Target, a phage protein from Bacillus thuringiensis: MQNTKEFTKFELTAEAGTQSYKGILKFQDLKSAMEYAYNRAWNLYGEAASNGQFPTIFDYYEKGMTYEEAIDAFTKSMRENVKYTAVPCE

Starting design, a 72-residue minibinder: QKLSKSDVERIKKFFEEYSGPKSNIASLIDDIVEEEGEENLDISSLAYSLGKRTGRLAPVFYGIFAAVLKRQ

The two are predicted to dock like this:
């Protein structure tokens, strides 16, 4: 049985459009820290899109896309327009 | 962040209105609510559960939920 309950500080950054986040939080490992940073970046994308910086899912529907087309376009735009990092620190 | 009953209804209405005939996302949300309990769901856990059931990445659903819930 491995002991994985030790937490390490990570400096996190996340960015989408003009929206950004920077913070220091503790996680069990790099994977957990990166997942958090990733989720923060995708949340920032949602906010930026709602403020008109990127298309929302609704904008793709207004162009006449089907559900699958719209969800794929939204996913691609999110993936292409987010940045995130997690780096151990002390 | 905990989802209210109103939040879940708004998410379901999005998928009912927009997802087309091949999607059963609203039905899957009903299943998740019944199995996990409405009081135990938040935006992250719903996104995770939908990701598991559909084979799509959970963050995609998270982003869609954020857009739906922010729209007034």
């Amino acid at each position: 049985m491995q002991n994985t309950k030790e937490f390490t500080k990570f400096e996190l950054t996340a960015e989408a459009g003009t929206q950004s986040y920077k913070g220091i939080l503790k996680f069990q490992d790099l994977k957990s820290a990166m997942e958090y940073a990733y989720n923060r970046a995708w949340n920032l994308y949602g906010e930026a899109a709602s403020n008109g910086q990127f298309p929302t899912i609704f904008d793709y529907y207004e162009k006449g896309m089907t559900y699958e087309e719209a969800i794929d376009a939204f996913t691609k735009s999110m993936r292409e327009n987010v940045k995130y990092t997690a780096v151990p620190c002390e | 962040q905990k989802l209210s009953k109103s939040d879940v209804e708004r998410i379901k209405k999005f998928f009912e209105e927009y997802s087309g005939p091949k999607s059963n996302i609203a039905s899957l949300i009903d299943d998740i609510v019944e199995e996990e309990g409405e009081e135990n769901l938040d935006i992250s856990s719903l996104a995770y559960s939908l990701g598991k059931r559909t084979g799509r990445l959970a963050p995609v659903f998270y982003g869609i939920f954020a857009a739906v819930l922010k729209r007034q």

The site on the target was largely helical. One stretch ran from Tyr38 to Asn51, another held Ile57, Phe58 and Tyr61, and a third ran from Tyr67 to Arg79, mixing nonpolar side chains with the acidic Glu68 and Asp72. All structures and binding changes reported here were computed, not measured. Each trial mutated the parent sequence, the best binder design up to that point.

Trial 1 made Phe14→Trp in helix 1 of the starting design, which had no reliable placement on the target and hence no assignable contacts. The binder bearing the larger ring was predicted to engage the target less tightly than the parent sequence. It too lacked a reliable placement, leaving the loss unexplained.

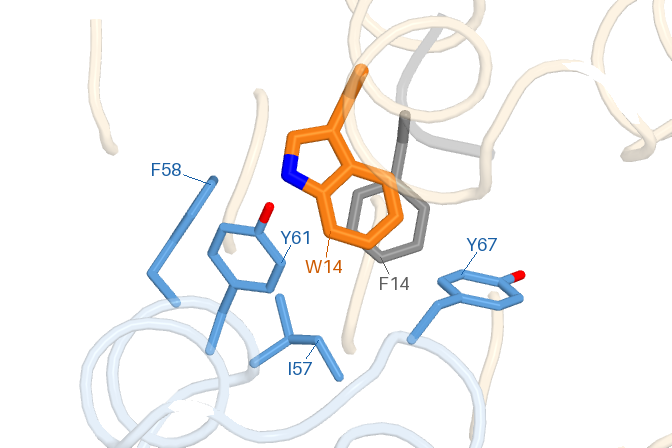
Phe14→Trp near target Ile57, Phe58, Tyr61 and Tyr67, with the old side chain gray, the new one orange and target residues blue. Each close-up shows one of several predicted models, with close polar atoms joined by dashes; some don't hold up in repeat predictions, and the text doesn't count them.

Trial 2 combined Ile64→Tyr + Arg71→Ile in helix 4, adding a ring and removing a positive charge. Following these mutations, the modelled complex was less stable. The binding mode stayed uncertain, and neither mutation could be singled out.

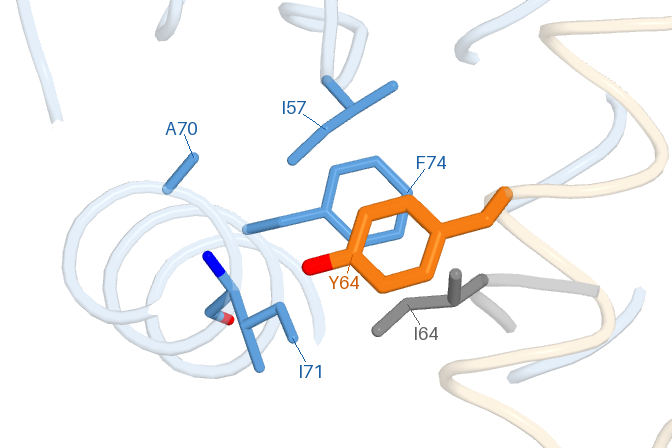
Ile64→Tyr near target Ile57, Ile71 and Phe74.

Trial 3 placed a negative charge in a loop with Ser23→Asp. The variant's predicted binding roughly paralleled that of the parent sequence. No defined interface emerged, and the mutation was not kept.

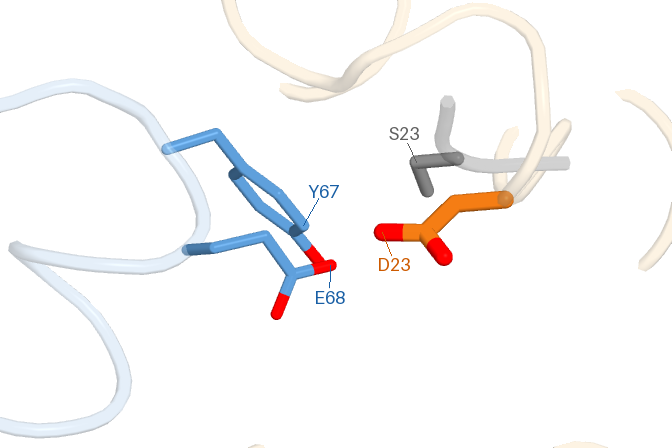
Ser23→Asp near target Tyr67 and Glu68.

Trial 4 paired Phe15→Glu + Ser19→Trp in helix 1, exchanging a ring for an acid and a small side chain for a bulky one. The computed result was a loss in binding relative to the parent sequence. With the placement still unresolved, no contacts could account for it.

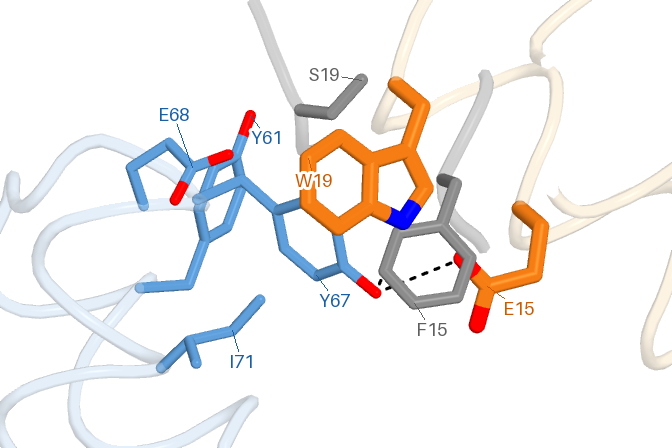
Phe15→Glu + Ser19→Trp near target Tyr61, Tyr67, Glu68 and Ile71.

Trial 5 lengthened a nonpolar side chain in helix 4 with Ala66→Leu. This binder was predicted to engage the target far more tightly, and it became the parent sequence. It adopted a well-defined position, with Leu66 against target Gly46 and Glu47. Leucine probably reached surface that alanine could not, since glycine leaves a helix face open and the stem of glutamate offers nonpolar contact.

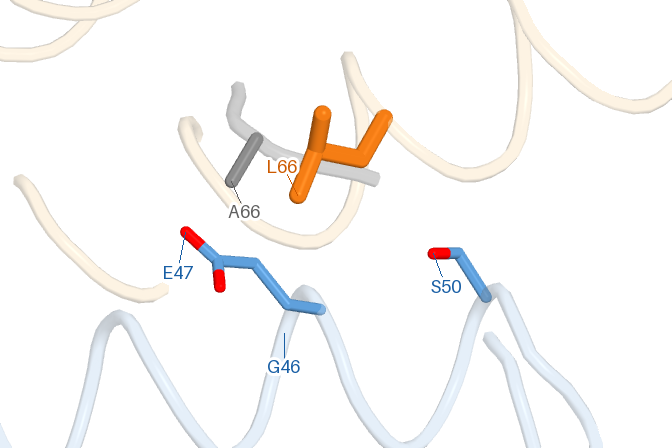
Ala66→Leu near target Gly46, Glu47 and Ser50.

Trial 6 made Pro59→Ile in helix 4, where the proline rested against target Trp42. Following the mutation, the modelled complex was far less stable. The binder lost its defined position. Proline stacks well on aromatic rings and suits the start of a helix, and isoleucine may have served neither role.

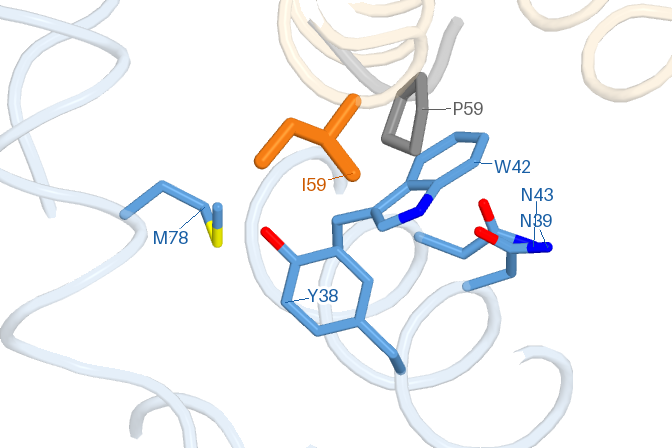
Pro59→Ile near target Tyr38, Trp42 and Met78.

Trial 7 made Tyr18→Val in helix 1, replacing a ring that contacted target Phe58 and Tyr61. The variant's predicted binding fell below that of the parent sequence. Val18 touched target Tyr61 and Tyr67 but not Phe58, while binder Phe14 lost target Tyr61 and binder Ser19 lost target Tyr67. A short, branched side chain apparently fitted this aromatic patch less well.

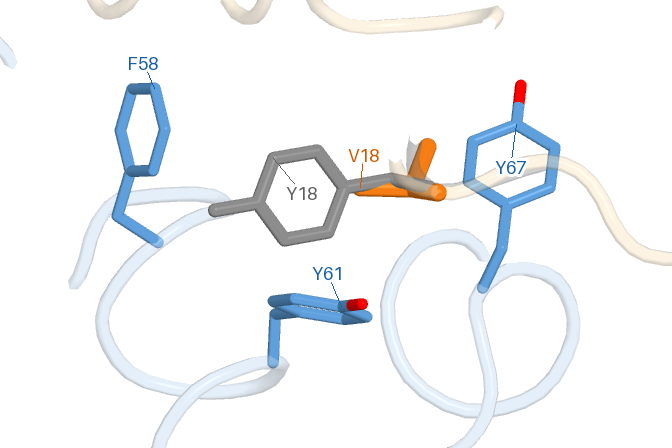
Tyr18→Val near target Phe58, Tyr61 and Tyr67.

Trial 8 made Val68→Met in helix 4, where the valine lay against target Phe58. The computed result was a large loss in binding. Met68 still touched Phe58, so the contacts did not explain the loss, although the space may have suited only a compact side chain.

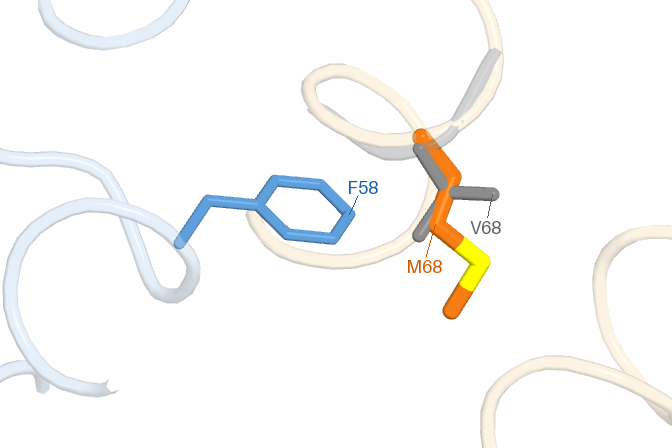
Val68→Met near target Phe58.

Trial 9 combined Phe14→Ile + Arg71→Tyr. Binder Phe14 had contacted target Ile57, Phe58 and Tyr61, and binder Arg71 had contacted Phe58. The double mutant was predicted to engage the target far less tightly. Both new residues touched Phe58, but Ile14 missed Ile57 and Tyr61, and binder Val60 lost target Ile71. Thinner packing may have contributed, though the two mutations' effects could not be separated.

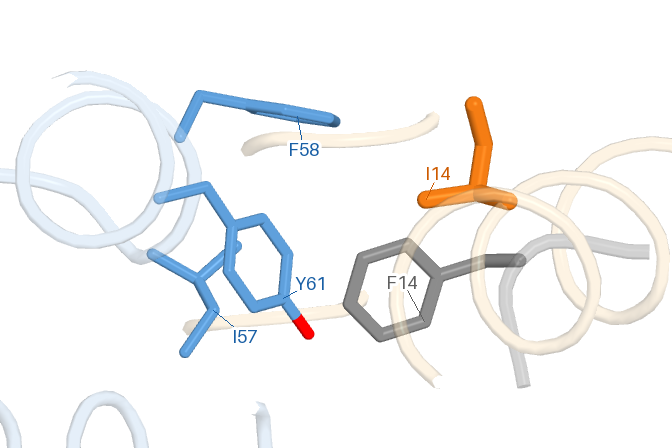
Phe14→Ile near target Ile57, Phe58 and Tyr61.

Trial 10 made Ser19→Asn, at a serine that sat against target Tyr67. Following the mutation, the modelled complex was less stable. Asn19 only grazed Tyr67, suggesting that a larger polar group was poorly accommodated beside the ring.

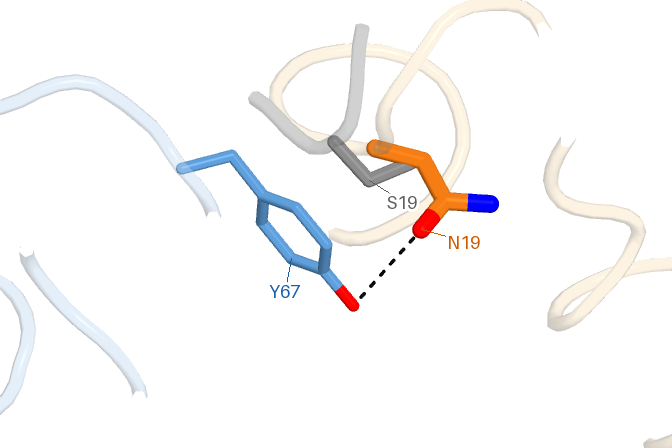
Ser19→Asn near target Tyr67.

Trial 11 paired Gly63→Arg + Leu66→Ile in helix 4. The glycine had lightly brushed target Gly46 and Phe74, and the leucine had met target Gly46 and Glu47. The variant's predicted binding fell far short of that of the parent sequence, and its placement became uncertain. Arginine may have crowded a close approach between helices, or isoleucine may have lacked leucine's fit.

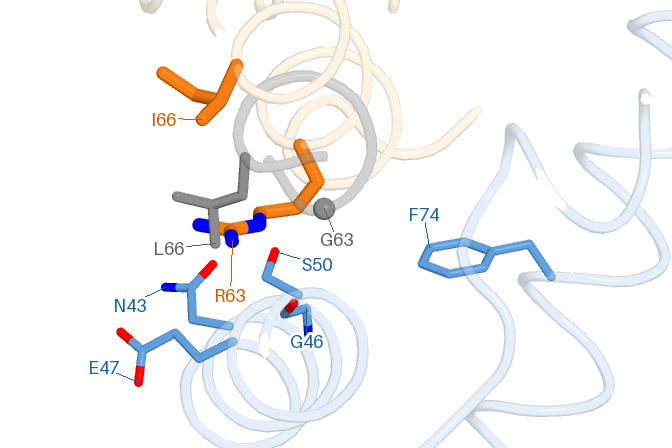
Gly63→Arg + Leu66→Ile near target Gly46, Glu47 and Phe74.

Trial 12 made Tyr18→Trp, enlarging the ring that met target Phe58 and Tyr61. The computed result was a loss in binding. Trp18 kept Tyr61 but not Phe58, and binder Phe14 again lost Tyr61. Because valine had also fared worse, the position appeared to depend on shape more than on bulk.

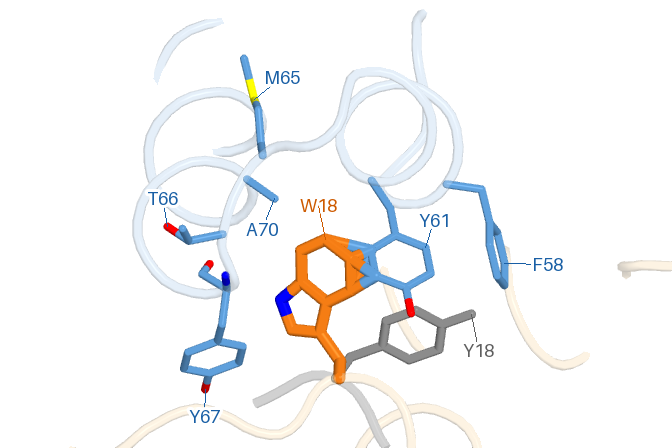
Tyr18→Trp near target Phe58, Tyr61 and Tyr67.

Trial 13 combined Phe14→Met + Ser19→Ala, at residues that had contacted target Ile57, Phe58 and Tyr61, and target Tyr67, respectively. This binder was predicted to engage the target more tightly, and it became the parent sequence. Met14 kept Phe58 and Tyr61, Ala19 kept Tyr67, and binder Leu66 lost target Gly46. Flexible methionine may have adapted to the rings, and alanine is small and helix-favoring, but neither mutation was tested alone.

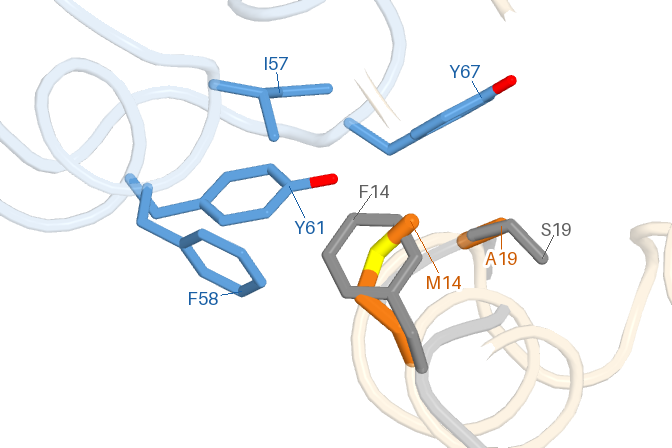
Phe14→Met + Ser19→Ala near target Ile57, Phe58, Tyr61 and Tyr67.

Trial 14 made Tyr18→His, where the tyrosine in the new parent sequence contacted target Tyr61. Following the mutation, the modelled complex was about equally stable, and tyrosine was retained. His18 kept Tyr61 and formed a backbone-to-backbone hydrogen bond with target Tyr67, to which binder Ser23 and Asn24 also became hydrogen-bonded. However, binder Arg56 lost its salt bridge to target Glu68, and binder Val60 lost target Ile71. These changes plausibly cancelled.

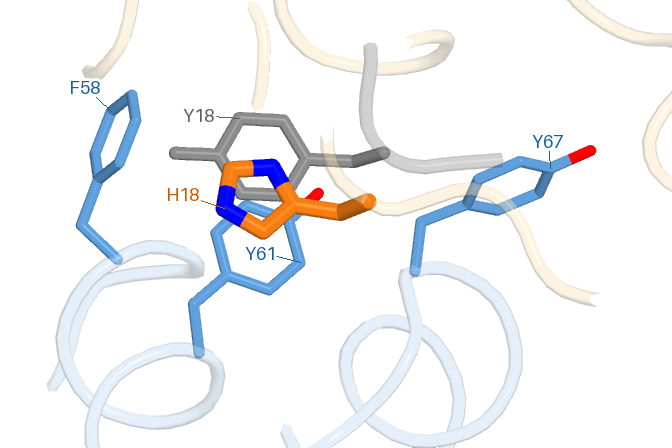
Tyr18→His near target Phe58, Tyr61 and Tyr67.

Trial 15 made Arg71→His in helix 4, where the arginine lay against target Phe58. The variant's predicted binding was far below that of the parent sequence. His71 still touched Phe58, so the contacts gave no clear cause. Arginine's length or charge may have mattered, consistent with the losses of both earlier double mutants that replaced it.

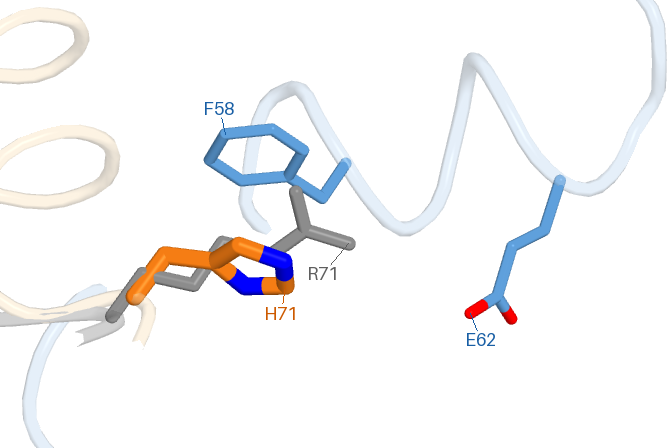
Arg71→His near target Phe58 and Glu62.

Trial 16 made Phe15→Val, replacing a ring that rested on target Tyr67. The computed result was a large loss in binding. Val15 held no lasting contact with the target, probably because it was too short to stand in for the ring.

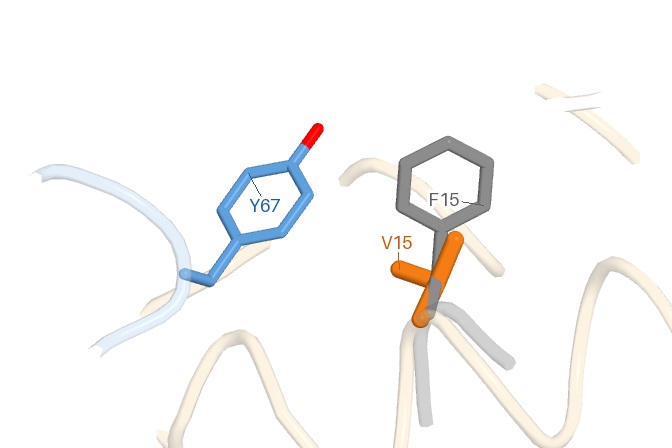
Phe15→Val near target Tyr67.

Trial 17 made Ser44→Glu in helix 3, at a position with no persistent target contact. This binder was predicted to engage the target more tightly, and the mutation was kept. Glu44 also stayed clear of the target, but binder Phe61 gained a contact with target Ile71. The effect was presumably indirect, perhaps through stabilization of the binder's helix.

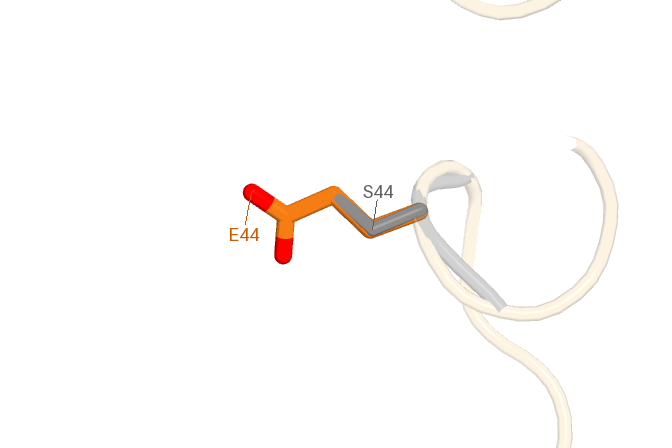
Ser44→Glu, with no target residue close enough to be drawn.

The best design overall carried Phe14→Met + Ser19→Ala + Ser44→Glu + Ala66→Leu. It had a well-defined modelled interface and far better predicted binding than the starting design.

Final design: QKLSKSDVERIKKMFEEYAGPKSNIASLIDDIVEEEGEENLDIESLAYSLGKRTGRLAPVFYGIFLAVLKRQ

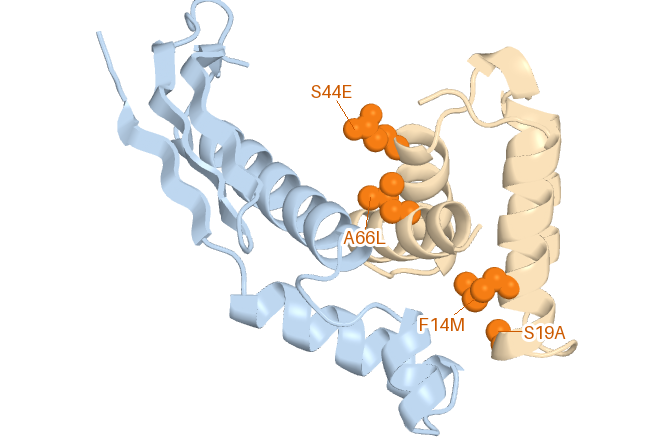
The final complex, with the target pale blue, the binder pale orange and side chains that differ from the start as orange spheres.

Overall, the predictions favored closely fitted, mostly nonpolar contacts from binder helices 1 and 4. In helix 1, they favored a single ring at position 18, tyrosine or histidine, beside target Tyr61, and phenylalanine at 15 against target Tyr67. Methionine at 14, against target Phe58 and Tyr61, was favored as a pair with a small alanine at 19. In helix 4, they favored proline at 59 on target Trp42, leucine at 66 on target Glu47, and compact valine at 68 and arginine at 71 on target Phe58. Away from the interface, glutamate was preferred to serine at 44.

Other contacts in the final model were not tested individually. Binder Val60, Phe61 and Ile64 covered the nonpolar surface around target Ile71, binder Leu57 met target Trp42, and binder Ala67 met target Thr56 and Phe58. Binder Arg56 formed salt bridges with target Glu68 and Asp72, while binder Tyr62 and Lys70 hydrogen-bonded to target Glu47 and Asn51, respectively.

The predictions argued against valine at 15 or 18, tryptophan at 14 or 18, asparagine at 19, isoleucine at 59, methionine at 68, histidine at 71, and arginine at 63 combined with isoleucine at 66. At this site they rewarded side chains of matching size and shape, and merely preserving a contact was not enough.